Mutational analysis of a nanobody against a bacterial VOC domain protein

The target was a bacterial VOC domain-containing protein, or possibly one domain of it.

Target sequence: MPRRVALVSLLVADYDEAIAFYVGKLGFSLVEDTDMGHGKRWVVVSPGGDGTQFLLARAVGEQAEAIGRQGGGRVWLFLHTDDFAGDHARMSQAGVRFLEEPRHEAYGTVVVFEDLSGNRWDLMQPKA

Starting nanobody sequence: EVQLVESGGGLVQAGGSLRLSCVASGIDVSKSQMAWYRQPPGNERDWVATIVRKYLIYADSVKGRFTVSRDNAKNTLYLQMNSLEPEDTATYYCWDQKNQIWGQGTLVTVSS

Folding the sequences together gives this model.
């Protein structure tokens, strides 16, 4: 059986604020929200499809310093779409911060956006 | 087969109220992640509100004026719209996340 990256952890300050961003503003599905006790929850969101999902992990202690800095200042995560114009418009109207105008490159259409915490993502529609 | 049928749209004066309905078949509304979107004339669809499990999540532009609810016995999702503004004029769509299915929409026109 092939190996896969199943989850990537996104460090967040608050579970419910993160759910509102990823599920509401980005339109991700809420896959799981389970009480683990002692203030810890297992919260998983998915952009759709069968790919890697995201664990919304509430930062504790020194982890708080990494909120928004998980990519070290680079574009960290790459979100593919087959409807760039629609997703860009919906995310913009929902208040997602885009750091540039969309770029139309030989390999596809791409734009950098910030998530709730300030991590940078590409929204990209690859050329066929 | 999953079907979503919106109703309750119409013409309303600014400051007025409307309740939209989305009757679902082929899914259990009580256990689904569902949302309302709207498409203003000549524009793309905008997110309005999402209901999933115990969460009710609203776009900033409608927070405090719109309320999402469901009636599990009727397998129906509702959008209660209060204090309507001309900017709320749009075709409103119900959406089911799991199946990626849209309804046909219901038109809301808010006159000034």
């Amino acid at each position: 059986m092939p190996r896969r990256v199943a989850l990537v952890s996104l460090l967040v300050a608050d579970y419910d604020e993160a759910i509102a961003f990823y599920v509401g503003k980005l339109g991700f599905s809420l896959v799981e929200d389970t009480d683990m006790g002692h203030g810890k929850r297992w919260v998983v969101v998915s952009p759709g499809g069968d790919g890697t999902q995201f664990l919304l992990a509430r930062a504790v202690g020194e982890q708080a310093e990494a909120i928004g800095r998980q990519g070290g200042g680079r574009v960290w995560l790459f979100l593919h779409t087959d409807d760039f114009a629609g997703d860009h418009a919906r995310m913009s109207q929902a208040g997602v911060r885009f750091l540039e105008e969309p770029r139309h490159e030989a390999y596809g259409t791409v734009v950098v956006f910030e998530d709730l915490s300030g991590n940078r993502w590409d929204l990209m529609q690859p050329k066929a | 087969e999953v079907q979503l049928v919106e109703s309750g749209g119409g013409l309303v004066q600014a400051g007025g109220s409307l309740r939209l309905s989305c009757v679902a078949s082929g899914i259990d509304v009580s256990k689904s992640q569902m949302a309302w979107y709207r498409q203003p004339p000549g524009n793309e669809r905008d997110w309005v509100a999402t209901i999933v499990r115990k969460y009710l999540i609203y776009a900033d532009s409608v927070k405090g004026r719109f309320t999402v609810s469901r009636d599990n016995a009727k397998n129906t999702l509702y959008l209660q719209m209060n204090s309507l503004e001309p900017e709320d004029t749009a075709t409103y769509y119900c959406w089911d996340q799991k199946n990626q299915i849209w309804g046909q929409g219901t038109l809301v026109t808010v006159s000034s």

Numbering is sequential along each chain rather than by an antibody scheme. The target site comprised a helical stretch (Asp16 to Lys25), a loop and strand (Gly27 to Asp33), Arg41 on another strand, and a second helix including Ala89, Arg90 and Gln93. The nanobody met the first helix and strand mainly through its CDR loops, and the second helix through its framework.

All structures and effects on binding came from a predictive model and were not measured. Each candidate carried nanobody mutations and was compared with the baseline, the best design up to that point.

Candidate 1. What Gln33→Met + Thr50→Phe did to predicted binding was weaken it greatly. No reliable pose emerged. Gln33 in CDR1 had hydrogen-bonded to the backbone of target Phe28 and Leu30, which methionine's side chain cannot replicate. Thr50 in CDR2 had only grazed target Val23 and Gly24, where a ring might not fit. Either mutation could have been responsible.

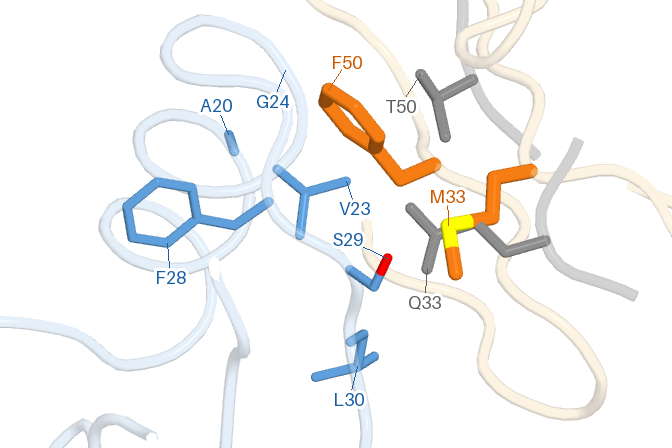
Gln33→Met + Thr50→Phe near target Val23, Gly24, Phe28 and Leu30, with old side chains gray, new ones orange and target residues blue. Throughout, dashed lines are the polar contacts of just the one model drawn; the text goes by what most predictions agree on, which may be fewer bonds.

Candidate 2. Tyr55→Arg: predicted binding deteriorated sharply versus the baseline. The CDR2 tyrosine had hydrogen-bonded to target Asp16, Asp33 and Arg41 and packed against Ile19 and Leu30. Arginine gave no dependable complex despite the nearby aspartates, perhaps because it lacked the ring and brought positive charge toward target Arg41.

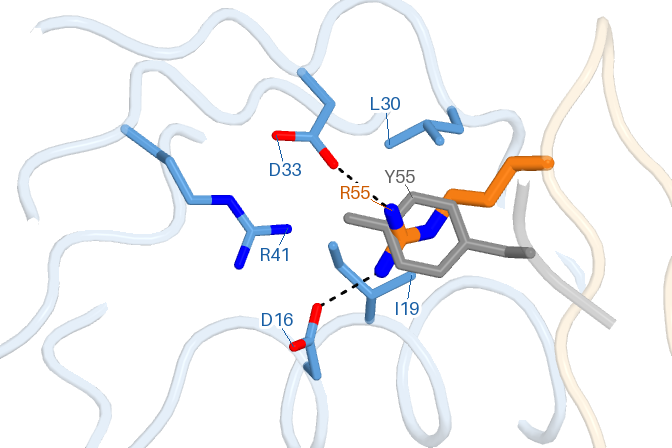
Tyr55→Arg with target Asp16, Ile19, Leu30, Asp33 and Arg41.

Candidate 3. Under Arg53→His + Tyr55→Trp + Ile57→Leu, all in CDR2, the interaction was predicted to be strongly disfavoured. His53 touched target Leu30, giving up arginine's backbone hydrogen bond to Val31 and contact with Glu32. Trp55 still bonded to target Asp33, but no longer to Asp16 or Arg41. Leu57 covered target Ala20 and Val23 as isoleucine had. The mutations' separate effects were unresolved.

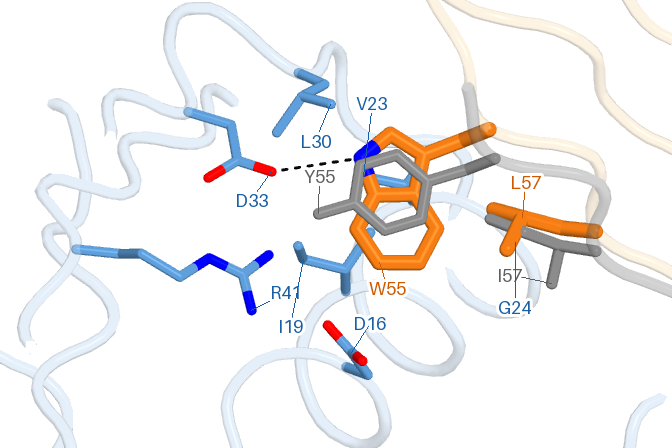
Tyr55→Trp + Ile57→Leu with target Asp16, Ile19, Val23, Leu30 and Asp33.

Candidate 4. With Gln33→Pro + Tyr55→Asn + Ile57→Ser in place, the target was predicted to be engaged far worse than by the baseline. Docking was uncertain. Proline removed the amide that had bonded to the target strand, while the two small polar residues plausibly left target Ile19, Val23 and Leu30 poorly covered.

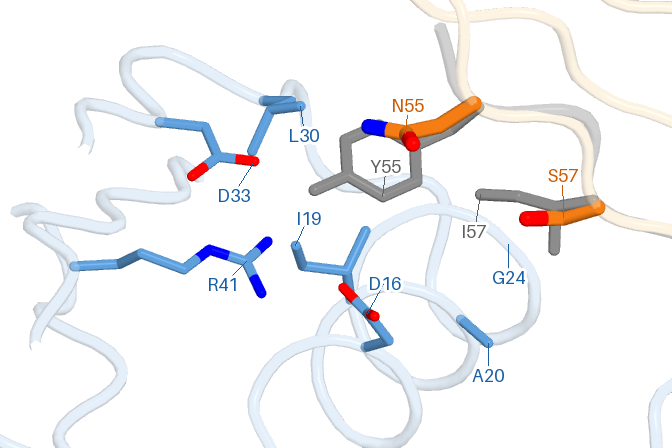
Tyr55→Asn + Ile57→Ser, overlaid on the baseline pose, with target Asp16, Ile19, Ala20 and Leu30.

Candidate 5. Tyr55→Asp, set against the baseline, was computed to bind far worse. The model could not settle on a pose. Aspartate removed the ring's packing and was probably repelled by target Asp16 and Asp33.

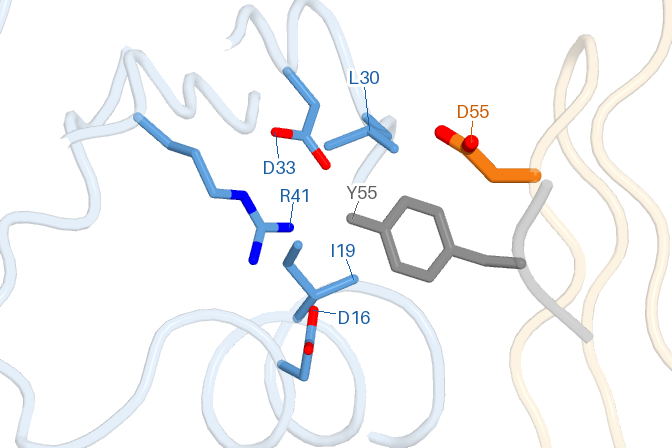
Tyr55→Asp with target Asp16, Ile19, Leu30, Asp33 and Arg41.

Candidate 6. The predicted effect of Val52→Asp was to weaken binding severely. Val52 in CDR2 had rested on target Leu30, and without it no credible complex formed. Shielding a carboxylate from water against a leucine was probably costly.

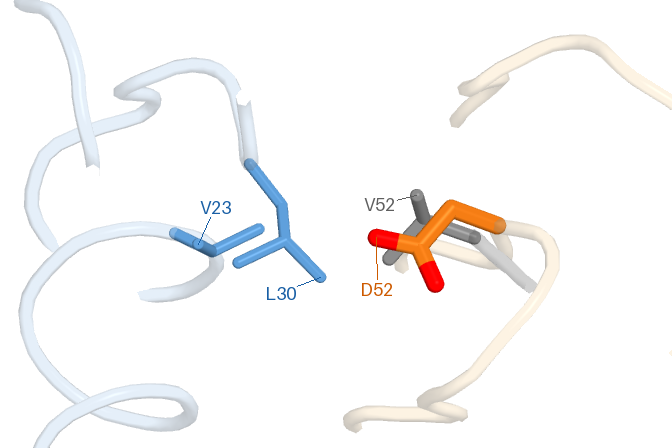
Val52→Asp, overlaid on the baseline pose, with target Val23 and Leu30.

Candidate 7. Val52→Arg: modelled binding fell steeply versus the baseline, again without a reliable pose. The loss with either charge suggested that target Leu30 needed a nonpolar partner here.

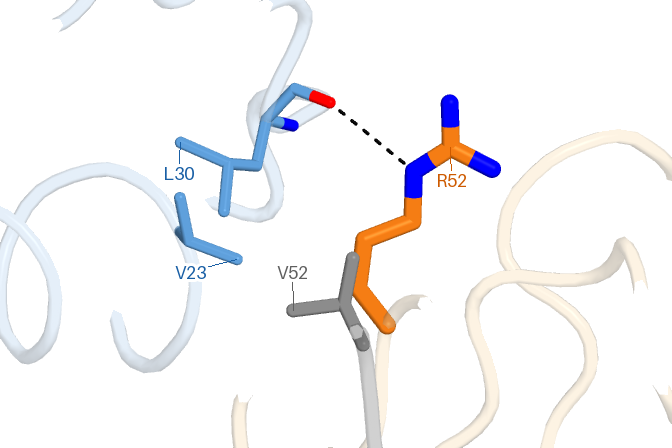
Val52→Arg with target Val23 and Leu30.

Candidate 8. Under Gln97→Ser, the predicted interaction was heavily disfavoured. This CDR3 position exchanged packing against target Ser29 for a hydrogen bond to it. The contacts did not explain so large a loss.

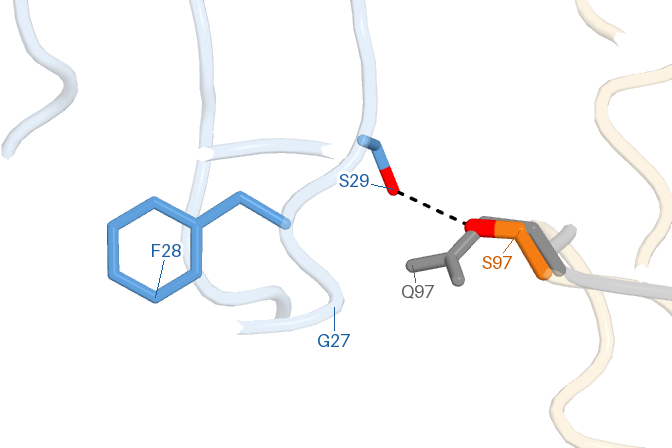
Gln97→Ser with target Gly27, Phe28 and Ser29.

Candidate 9. With Arg53→Lys + Tyr55→His + Leu56→Glu in place, the target was predicted to be engaged better than by the baseline. Lys53 lay against target Leu30 instead of Val31 and Glu32. His55, a smaller polar ring, kept the packing on target Leu30 and the hydrogen bond to Asp33, but lost Asp16, Ile19 and Arg41. Position 56 made no steady contact before or after, and framework Glu44 reached target Gln93. The contacts did not readily explain the gain, and no mutation could be credited alone. All three entered the baseline.

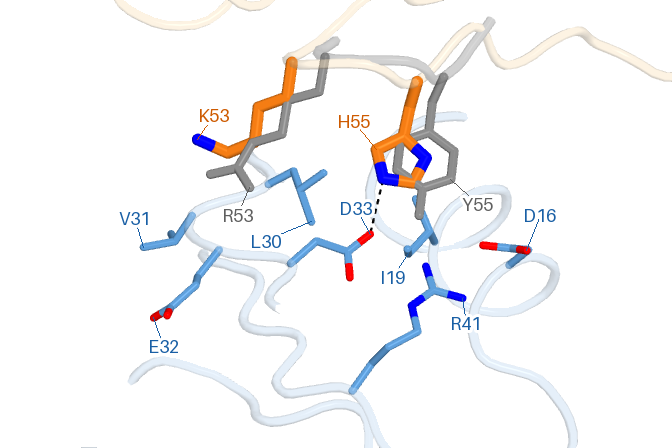
Tyr55→His + Arg53→Lys with target Asp16, Leu30, Val31, Glu32 and Asp33.

Candidate 10. Thr50→Glu + Lys53→Glu + Gln97→Leu was computed to bind far worse than the baseline. No trustworthy pose was found. Glu53 may have been repelled by target Glu32 and Asp33, Glu50 placed charge near target Val23, and Leu97 offered nothing polar to target Ser29.

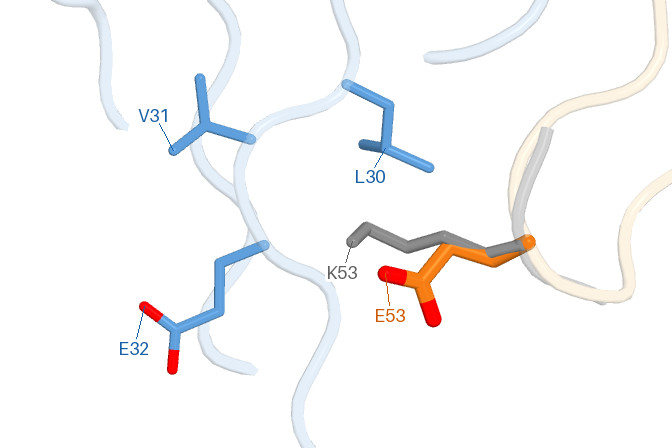
Lys53→Glu, overlaid on the baseline pose, with target Leu30, Val31 and Glu32.

Candidate 11. What Trp95→Gly did to predicted binding was leave it about the same. The CDR3 tryptophan had only brushed target Gly27, and glycine made no steady contact. Nanobody Asp60 gained a salt bridge to target Lys25 and nanobody Lys98 met target Ser29, while nanobody Glu44, Trp47 and Gln97 each lost a contact. These shifts may have offset one another. The baseline kept Trp95.

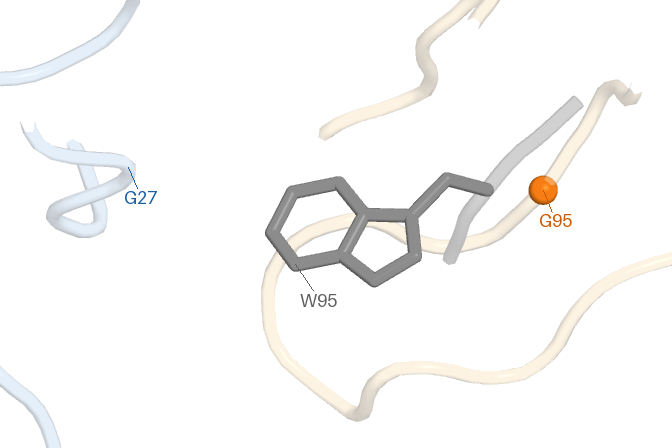
Trp95→Gly with target Gly27.

Candidate 12. Gln33→Tyr + Val52→Ile + His55→Tyr: predicted binding deteriorated greatly, and the pose was indeterminate. Tyrosine had been accommodated at position 55 in the starting design, so the likelier causes were losing Gln33's bonds to the target backbone or crowding target Leu30 with isoleucine.

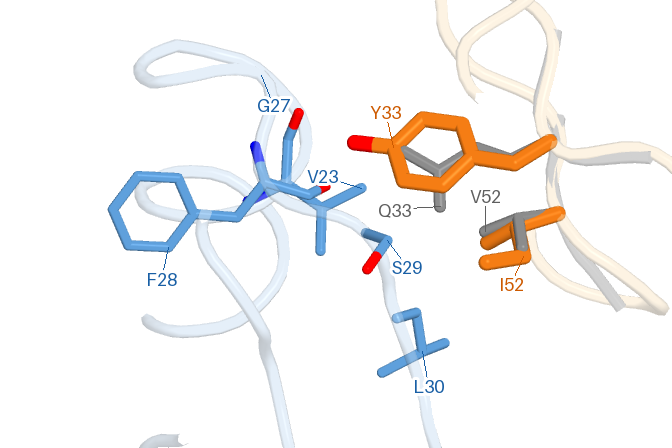
Gln33→Tyr + Val52→Ile, overlaid on the baseline pose, with target Phe28, Ser29 and Leu30.

Candidate 13. Under Gln33→Lys + Lys53→Tyr + Gln97→His, the interaction was expected to be strongly disfavoured. The model found no convincing complex. All three original residues had contacted the target strand at Ser29 or Leu30. Lysine can only donate hydrogen bonds, so it may not have replaced the Gln33 amide, which also accepts them.

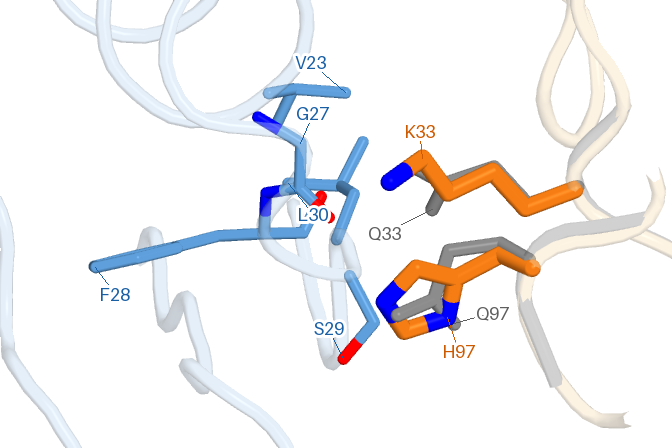
Gln33→Lys + Gln97→His, overlaid on the baseline pose, with target Gly27, Phe28, Ser29 and Leu30.

Candidate 14. With Ile57→Leu in place, the modelled target engagement was better than the baseline's. Leucine kept target Ala20 and Val23 and added Ile19, its branch farther from the backbone apparently suiting this nonpolar helix face. Nanobody Lys53 gained target Glu32 and His55 gained target Ile19, while Glu44 lost target Gln93. Leu57 was carried forward, which suggested that candidate 3 had suffered from its other mutations.

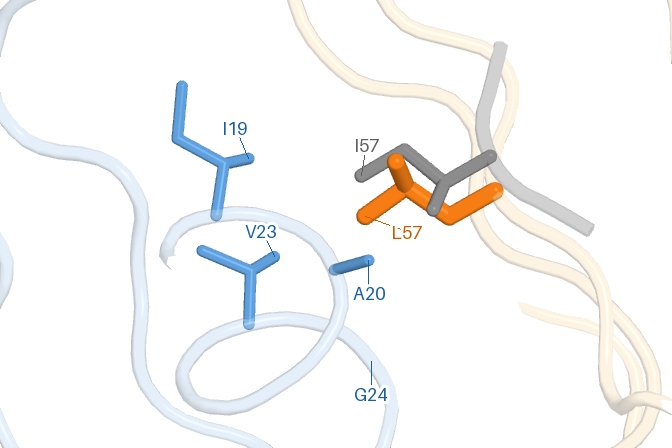
Ile57→Leu with target Ile19, Ala20, Val23 and Gly24.

Candidate 15. Val52→Tyr + Leu57→Val was predicted to bind much worse than the baseline. No pose was dependable. Tyrosine may have been too bulky against target Leu30, and valine too short to span target Ile19, Ala20 and Val23.

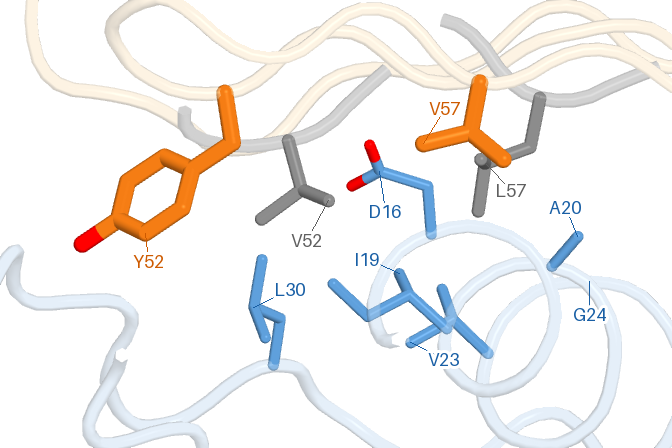
Leu57→Val + Val52→Tyr with target Ile19, Ala20, Val23 and Leu30.

Candidate 16. The computed effect of Lys53→His + Leu57→Trp was to weaken binding greatly, leaving its geometry uncertain. Histidine shortened the side chain that had spanned target Leu30 and Glu32, and tryptophan may have overfilled leucine's place on the helix.

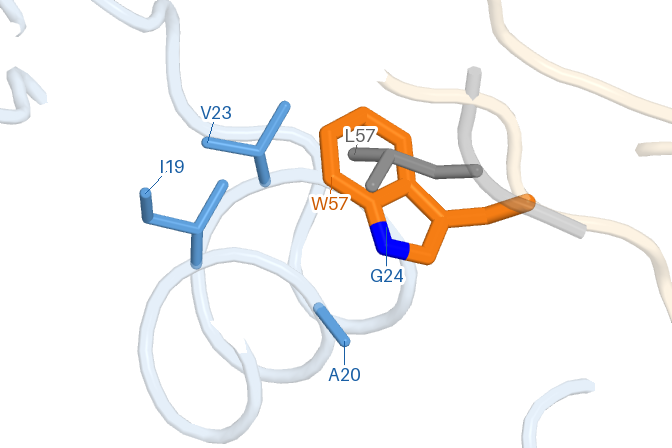
Leu57→Trp with target Ile19, Ala20, Val23 and Gly24.

Candidate 17. Val52→Thr + Lys53→Arg + Gln97→His: predicted binding dropped far below the baseline. Thr52 still met target Leu30, and His97 preserved the Ser29 contact and Gly27 backbone hydrogen bond that glutamine made in this baseline. Arg53 lost target Leu30 and Glu32, while nanobody Lys54 reached target Asp33. The detachment of position 53, or a hydroxyl against Leu30, may have contributed.

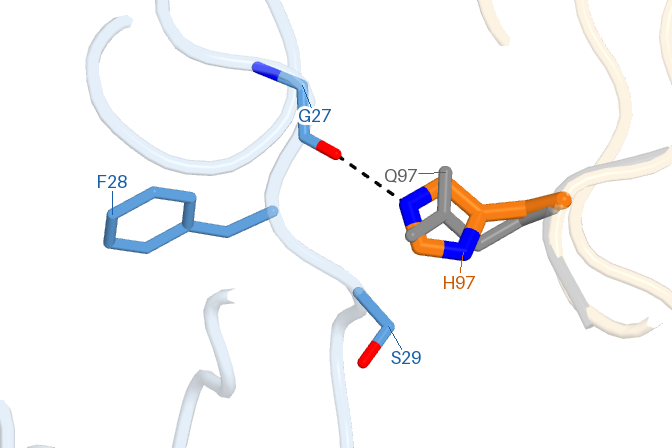
Gln97→His with target Gly27, Phe28 and Ser29.

Candidate 18. Under Lys54→Arg + Gln97→Asp, the interaction was predicted to be favoured over the baseline. Lys54 in CDR2 had made no steady contact, whereas arginine formed a salt bridge with target Asp33, albeit near the like-charged Arg41. Asp97 hydrogen-bonded to target Ser29 instead of the Gly27 backbone. Nanobody Asp60 paired with target Lys25, and His55 lost target Leu30. The salt bridges plausibly helped, but neither mutation was tested alone. Both were retained.

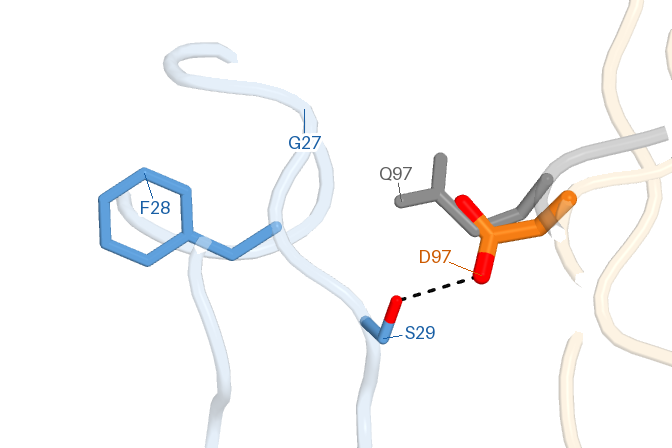
Gln97→Asp with target Gly27, Phe28 and Ser29.

Candidate 19. With Gln33→Glu + Lys53→Leu + Leu57→Met in place, predicted engagement was far worse than the baseline's, and no reliable complex emerged. Glutamate could not donate a hydrogen bond to the target backbone, leucine removed the positive charge near target Glu32, and flexible methionine may have fitted the helix less well.

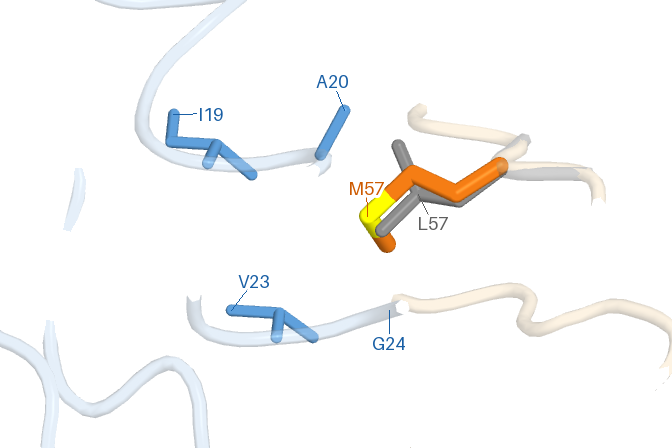
Leu57→Met, overlaid on the baseline pose, with target Ile19, Ala20 and Val23.

The best design was candidate 18, carrying Arg53→Lys + Lys54→Arg + Tyr55→His + Leu56→Glu + Ile57→Leu + Gln97→Asp. Its interface was modelled with confidence, and it was predicted to bind far better than the starting nanobody.

Final sequence: EVQLVESGGGLVQAGGSLRLSCVASGIDVSKSQMAWYRQPPGNERDWVATIVKRHELYADSVKGRFTVSRDNAKNTLYLQMNSLEPEDTATYYCWDDKNQIWGQGTLVTVSS

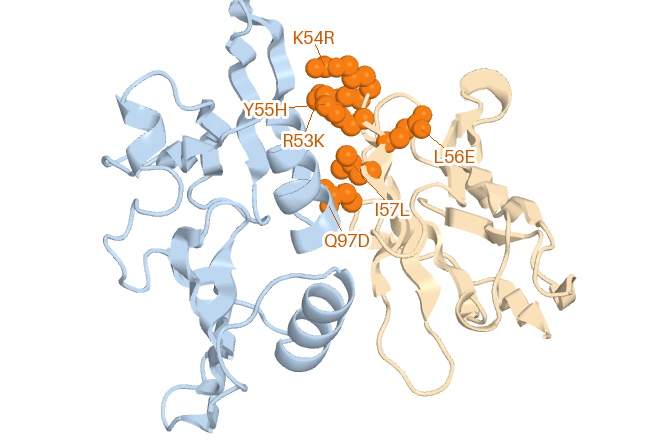
The final complex, with the target pale blue, the nanobody pale orange and the mutated side chains as orange spheres.

The predictions favoured compact nonpolar side chains on the target's hydrophobic patch: nanobody Val52 on Leu30, and Leu57 on Ile19, Ala20 and Val23. Along the target strand they favoured nanobody Gln33, whose amide bonded to the Phe28 and Leu30 backbone. Every candidate replacing it fared far worse, although it was never changed alone.

The target's acidic Glu32 and Asp33 were best met by nanobody Lys53, Arg54 and a small hydrogen-bonding ring, His55. Nanobody Asp97 bonded to target Ser29, though serine showed that this bond alone was insufficient. These four were supported only in combinations. In the framework, Trp47 and Asp60 met target Lys25, and Tyr37, Glu44 and Asp46 met the second helix, but none was varied.

The clearest things to avoid were charge at nanobody position 52, arginine or aspartate at 55, and serine at 97. Bulky rings at 52 or 57 and shorter side chains at 57 were also disfavoured, though only alongside other mutations.